Designing a minibinder against a cytosine methyltransferase

The target was a cytosine methyltransferase from Enterobacterales, or possibly one domain of it: MNHTVQPQRALRKAMPQAEQKLWRYLRNRNVCGAKFRRQHPVGGYIVDFACIERSLIVELDGGQHNTPEDQAYDARRTAYLQRCGWRVIRFWNHQVFNEFEAVMAEIYRCLMLAR

The starting binder: PEFLKKYAGLKELTDEQIDELVDFMIEAAEKGIDVSEQIKPLAKAVKNNQEQIKKKIQEKLAEKYGDDPKGAEKVLTLLAISLMRIDLAILSQ

The two are predicted to dock like this:
């Protein structure tokens, strides 16, 4: 793969570690009895974690691409997912490492709100 | 509370026992109290009845806080923290 072609390739190392940490807890119905799937397709998008039965998407963000184009893309993606009936919550990778109880508490709260 | 001692070690709870447990959890959360340590002896029963406990919490909060969604959210947040800590304690063993 072309690691040297795009700047975002350098940031992927941080993404797997935060994703790996969170997955350790979300897998195997360990959290609120909910089944999560990694890298789940929804329409034309791939989401980091999805609990289909509770309609919850959890996403991790390690990059800082705050151009108006990036923000517009993220807004369209979130609006599409919400129109499909998903609740979408996002955390920074550093929150997974430095604020893990808060991340988990929000996930639990959303899972307890779901039917 | 005395009922927690009676239920320690059980793998399953009846609907009446779940109702009593959820009342205890809600009352404590309204006072800002995390009861995860007190409920740990019931951790297996809580895990085995997670869906019923969730539904009972939703029912009671809707009944008590129907006109106060911020109050319901505050109580639910503390309940989620307590349940999360029970699950994390099991997973860290």
């Amino acid at each position: 793969m072309n690691h040297t072609v795009q700047p975002q390739r350098a940031l992927r190392k941080a993404m797997p570690q935060a994703e790996q940490k969170l997955w350790r807890y979300l897998r195997n119905r360990n959290v609120c009895g909910a089944k999560f799937r990694r890298q789940h397709p929804v329409g034309g998008y791939i989401v980091d974690f999805a609990c289909i039965e509770r309609s919850l998407i959890v996403e991790l963000d390690g990059g800082q691409h705050n151009t108006p184009e990036d923000q517009a893309y993220d807004a369209r993606r979130t609006a599409y997912l919400q129109r499909c009936g998903w609740r979408v919550i996002r955390f920074w990778n550093h929150q997974v490492f430095n604020e893990f109880e808060a991340v988990m508490a929000e996930i639990y709260r959303c899972l307890m709100l779901a039917r | 509370p005395e009922f927690l001692k009676k239920y320690a070690g059980l793998k399953e709870l009846t609907d009446e026992q779940i109702d009593e447990l959820v009342d205890f959890m809600i009352e404590a959360a309204e006072k800002g109290i995390d009861v995860s340590e007190q409920i740990k002896p019931l951790a297996k029963a809580v895990k085995n009845n997670q869906e019923q406990i969730k539904k009972k919490i939703q029912e009671k909060l809707a009944e008590k806080y129907g006109d106060d969604p911020k109050g319901a959210e505050k109580v639910l947040t503390l309940l989620a923290i307590s349940l999360m800590r029970i699950d994390l304690a099991i997973l860290s063993q």

Every structure here, and every rise, fall or standstill in binding, was computed rather than measured.

The R85→P variant was dropped, with far worse predicted binding than the start. R85, on the binder's fifth helix, had formed a salt bridge with the target's E101; with proline, the binder could not be placed reliably. Proline both removes the charge and disrupts helical hydrogen bonding, so either could have been responsible.

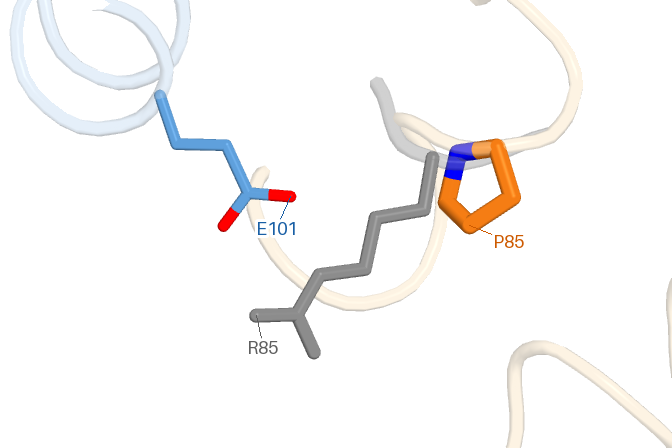
R85→P overlaid on the earlier design's pose near target E101, with the old side chain gray, the new one orange and target residues blue. Throughout, dashed lines are the polar contacts of just the one model drawn; the text goes by what most predictions agree on, which may be fewer bonds.

For E73→N, predicted binding was about as strong as that of the current lead, still the starting design. On the fifth helix, a salt bridge to the target's R109 became a hydrogen bond. A neutral polar partner apparently sufficed, but the swap was not kept.

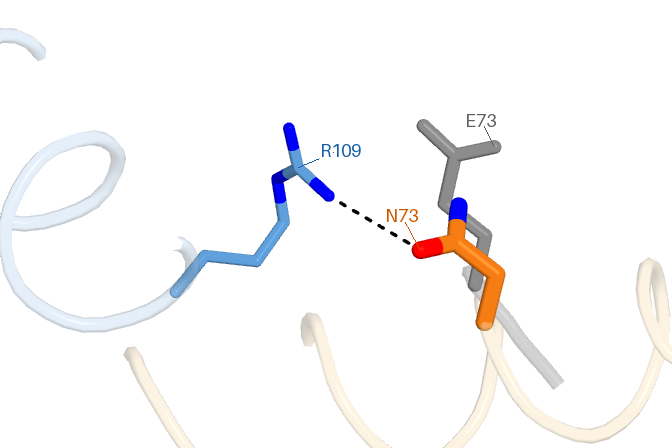
E73→N beside target R109.

I81→E on the binder left predicted binding roughly flat and was set aside. Both side chains only grazed the target's A105, which suggests that this fifth-helix position was exposed enough to tolerate a charge.

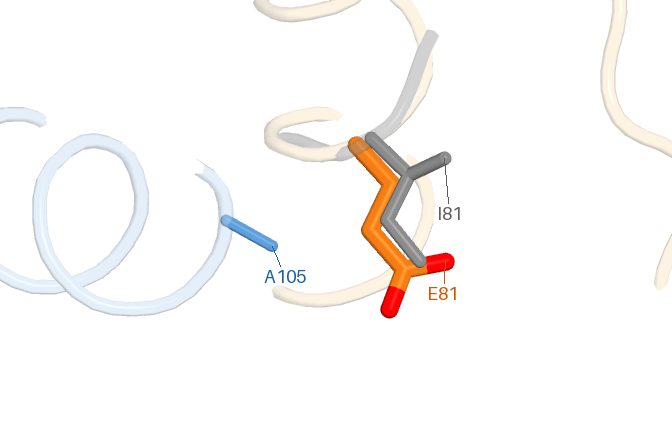
I81→E beside target A105.

In this binder, S92→E boosted predicted binding and became the current lead. Serine, at the end of the fifth helix, had made no lasting contact. The longer glutamate just reached the target's Y25, and the binder's L83 gained packing against target Y108, so the benefit may have been partly indirect.

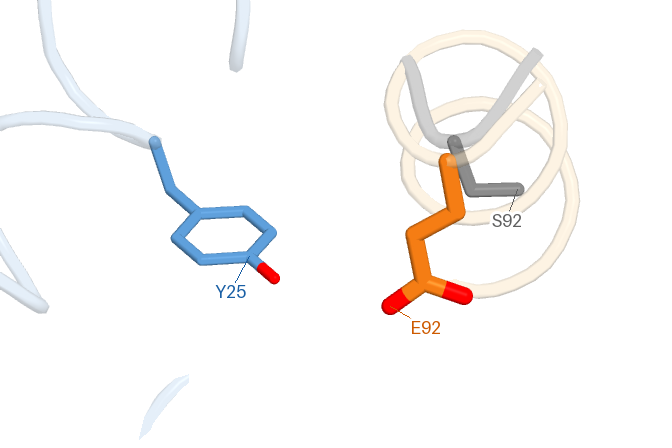
S92→E beside target Y25.

The modelled interaction of the I81→A variant roughly matched the strength of the current lead, which stayed in place. Alanine brushed the target's A105 much as isoleucine had, so the larger side chain seemed to contribute little.

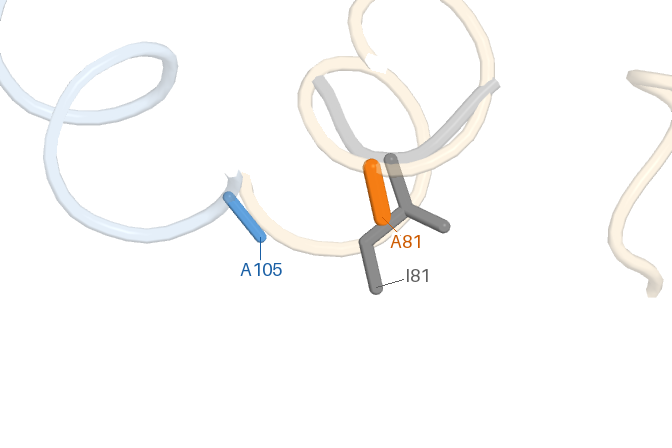
I81→A beside target A105.

The Q50→K + Q58→E variant was rejected, as it was predicted to bind far worse. On the fourth helix, Q50 had rested against target C32 and hydrogen-bonded to the backbone of G33, while Q58 had bonded to the target's backbone at M112 and A114. K50 only skimmed C32, E58 held no contact, and the binder's K54, A80 and L83 each lost some packing. Glutamate cannot donate a hydrogen bond to a backbone carbonyl as glutamine can, which may have mattered, though neither swap was tested alone.

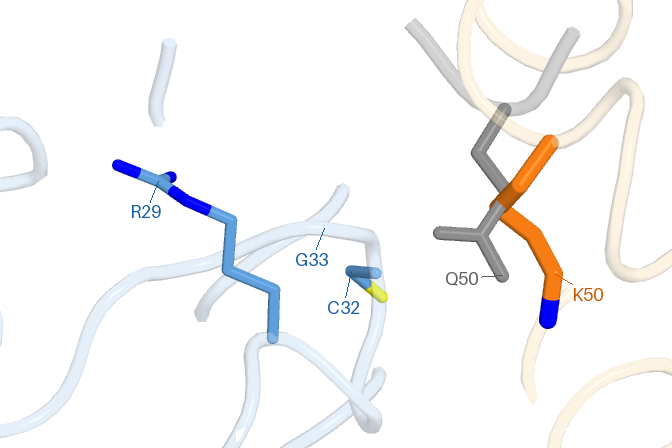
Q50→K near target R29, C32 and G33.

For L91→T, computed binding was weaker than the current lead's. Late in the fifth helix, leucine had lain against the target's Y25 and N30; the shorter, more polar threonine kept only Y25. The binder's D87 also lost its hydrogen bond to the backbone of target C32. New packing by the binder's Q50 and E92 apparently did not compensate, and leucine stayed.

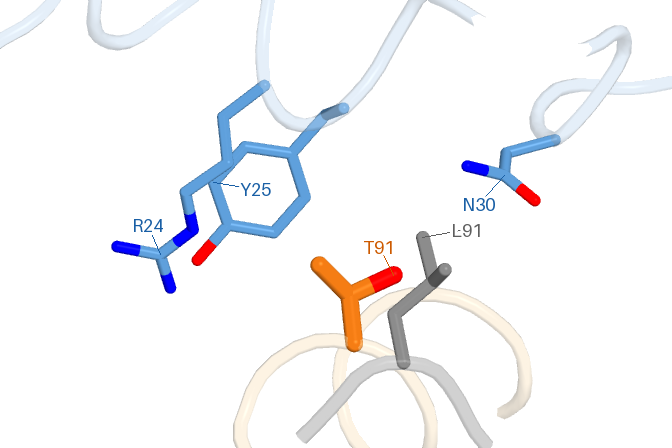
L91→T near target R24, Y25 and N30.

D34→A + L88→I on the binder sent predicted binding up, and both swaps were carried forward. Position 34, in a loop, made no sustained contact before or after. On the fifth helix, I88 kept leucine's contact with the target's Y25 and added M104, while the binder's L76 gained packing against target R109. Isoleucine branches closer to the backbone, a shape that may have suited this hydrophobic patch, but this variant alone could not apportion the credit.

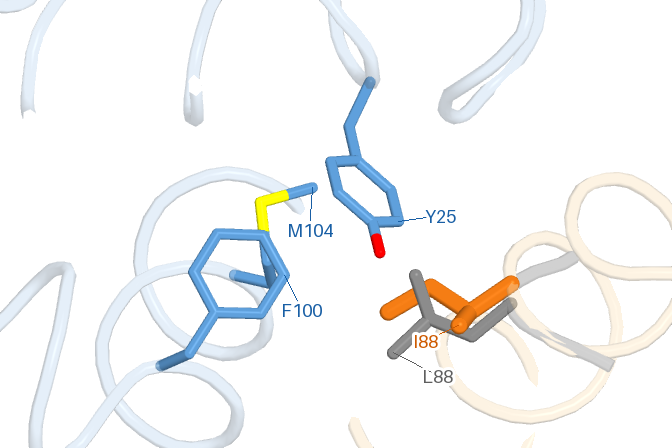
L88→I near target Y25, F100 and M104.

K54→M + L76→D sharply reduced predicted binding and was discarded. The binder's K54, on the fourth helix, had packed against target M112 and hydrogen-bonded to the backbone of A114, despite lying near the target's like-charged R54. Methionine made no stable contact. On the fifth helix, L76 had nestled against the target's R109, M112 and L113, whereas aspartate hardly reached the latter two. The binder's K47, E51 and I57 lost contacts too, though L79 gained one. Putting a charge against a greasy surface was plausibly costly, but the swaps were not separated.

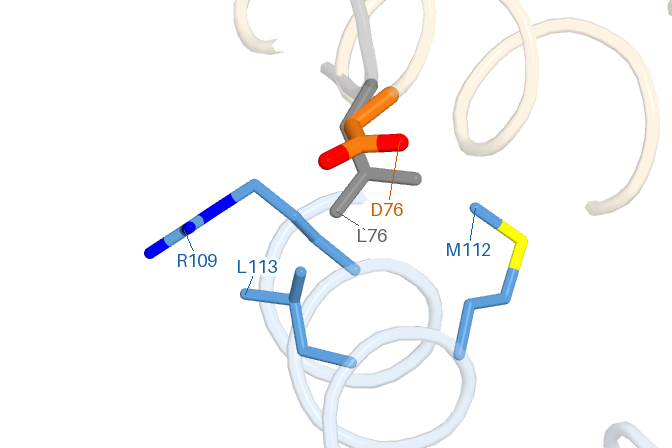
L76→D near target R109, M112 and L113.

The modelled interaction of the K54→G + M84→F variant lost a great deal of strength against the current lead. Glycine, with no side chain, kept only a faint contact with target M112, and the binder's I57 and Q58 lost their hold on that residue. On the fifth helix, M84 had fitted among the target's E101, M104, A105 and Y108; phenylalanine gave up A105 and added Y25 and F100. Glycine may have loosened its helix, or the rigid ring may have shifted the fit. New contacts here and elsewhere did not rescue the pair.

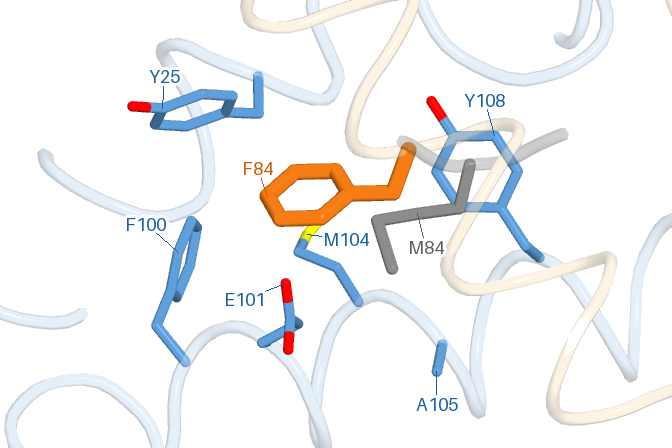
M84→F among target Y25, F100, E101, M104, A105 and Y108.

The K54→I + L76→D variant was dropped, with far worse expected binding. K54 and L76 had both leaned on the target's M112, but no trustworthy arrangement of the new complex emerged for comparison. A second poor result involving D76 cast suspicion on it, although K54 had been replaced both times.

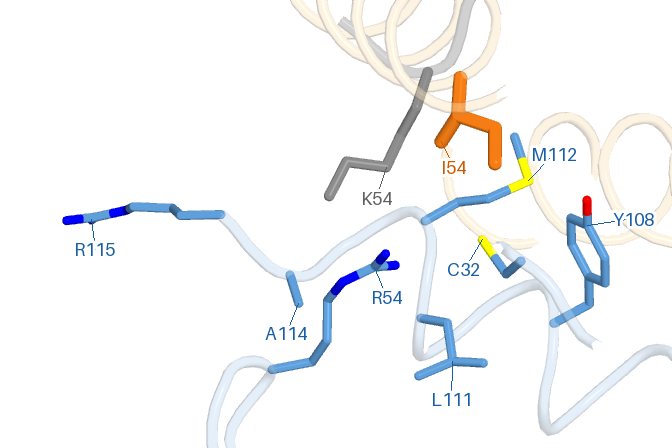
K54→I overlaid on the earlier design's pose, near target residues including R54, M112 and A114.

For I39→L, binding was predicted to be weaker than the current lead's, so isoleucine remained. Neither side chain at this third-helix position engaged the target, yet the binder's K54 lost its hydrogen bond to the backbone of target A114. Altered packing within the binder might have carried through to the interface.

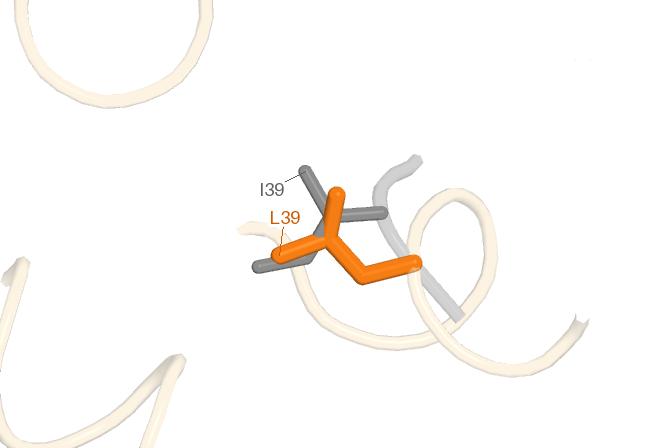
I39→L, with no target residue close enough to draw.

T77→V on the binder brought predicted binding far below the current lead's. Threonine, on the fifth helix, had only grazed the target's R109, while valine packed against it. The contacts did not explain the drop. Valine trades a hydroxyl for a methyl group, so polarity may have mattered, or closer contact with R109 may have been unfavorable.

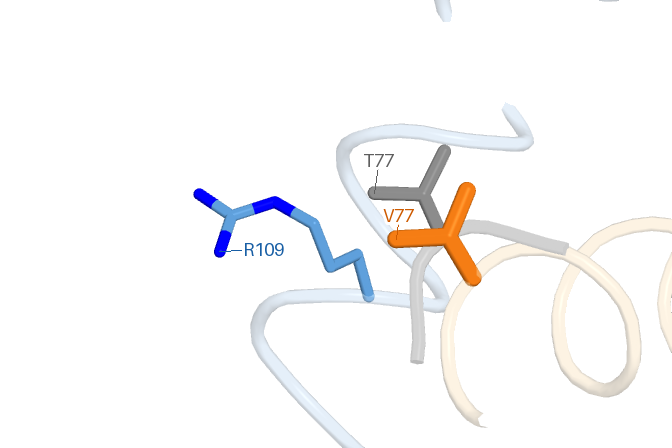
T77→V beside target R109.

In this binder, I88→L reduced predicted binding and was not kept. The restored leucine touched the target's Y25 but lost M104. Because the binder's A34 remained, this reversal isolated position 88 and supported a benefit from isoleucine itself, probably through that added packing.

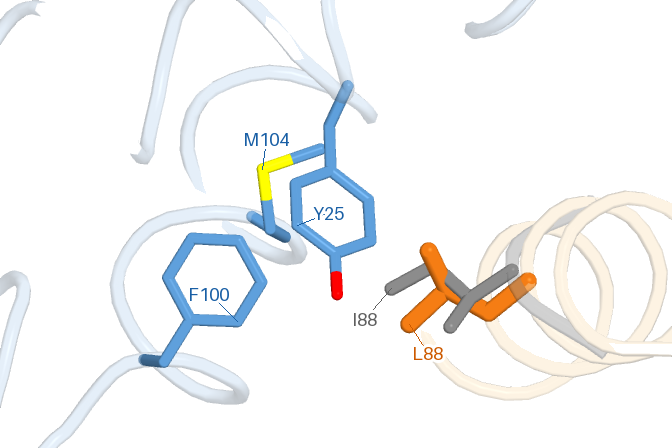
I88→L near target Y25, F100 and M104.

The computed interaction of the K54→M + T77→D variant was far weaker than the current lead's. M54 sat against the target's C32 and M112 but lacked lysine's hydrogen bond to A114. D77 turned a glancing contact with target R109 into packing and a salt bridge. Meanwhile, the binder's E51 lost its salt bridge to target R54, and its Q58 and D87 lost bonds to the target's backbone at A114 and C32, respectively. Those polar losses may have outweighed the gains, with neither swap clearly to blame.

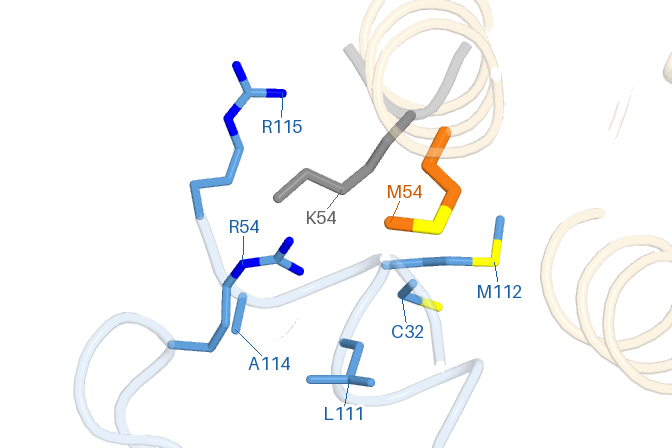
K54→M near target residues including C32, R54, M112 and A114.

The K54→N variant was a keeper, predicted to bind better, and became the current lead. Asparagine still packed against the target's M112 and hydrogen-bonded to its backbone instead of A114's. It also removed a positive charge near target R54. Easing that repulsion while retaining a backbone bond, which the methionine, isoleucine and glycine replacements had no side-chain group to make, could explain the gain. It came even though the binder's E51 lost its salt bridge and Q58 its backbone bonds.

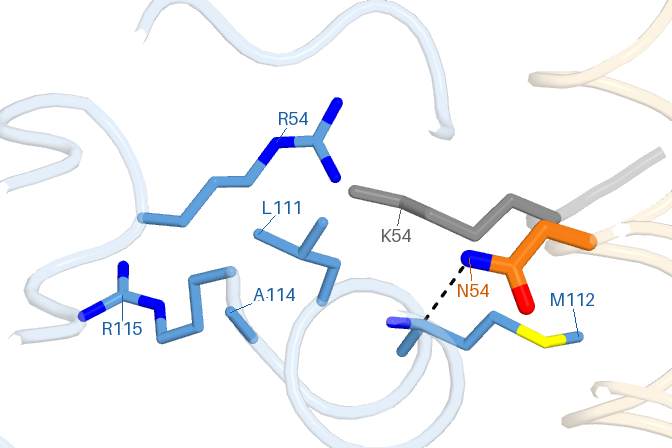
K54→N near target R54, L111, M112, A114 and R115.

For I81→A, tried again on this background, predicted binding was about equal to the current lead's, and the swap was not adopted. Either side chain only brushed target A105. The binder's Q58 took over from N54 in bonding to the backbone of target M112, and its D87 lost contact with target Y108, with little net effect.

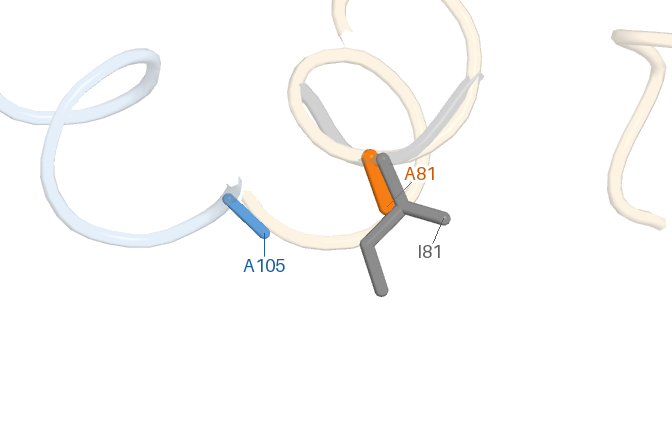
I81→A next to target A105.

The best design carried D34→A + K54→N + L88→I + S92→E and was predicted to bind far better than the start, with a confidently modelled interface. Its sequence: PEFLKKYAGLKELTDEQIDELVDFMIEAAEKGIAVSEQIKPLAKAVKNNQEQINKKIQEKLAEKYGDDPKGAEKVLTLLAISLMRIDIAILEQ

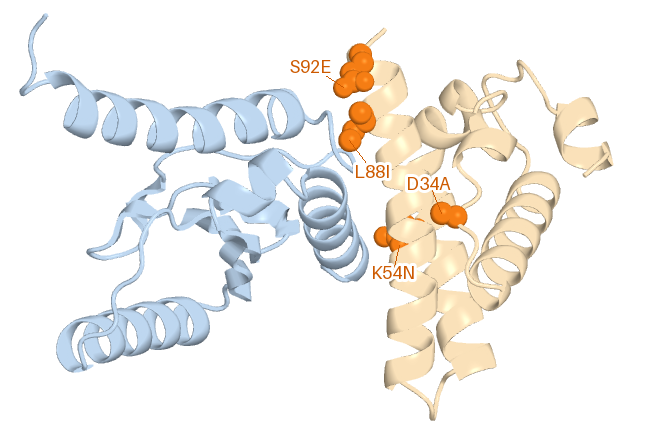
The final complex, with the target pale blue, the binder pale orange and side chains that differ from the start as orange spheres.

Against this target, the predictions favored a hydrophobic face built from the binder's fourth and fifth helices. I57, L76, A80, L83 and M84 covered the target helix around M104, Y108 and M112, though none was varied alone. Near target Y25, shape and reach seemed to count: isoleucine beat leucine at binder position 88, and leucine beat threonine at 91.

Around that face, the models favored polar side chains: a neutral asparagine at 54, arginine at 85 facing target E101, and glutamate at 92, which hydrogen-bonded to target Y25 in the final complex. The binder's K47, Q50 and D87 held the target loop at N30 and C32. Position 73 accepted glutamate or asparagine, and 81 tolerated both charge and a smaller side chain.

The predictions argued against proline at 85, valine at 77 and leucine at 39, the last despite its lack of steady target contact. On the weaker evidence of paired swaps, they also discouraged charging Q50 and Q58, aspartate at 76 or 77, phenylalanine at 84, and glycine or a greasy side chain at 54.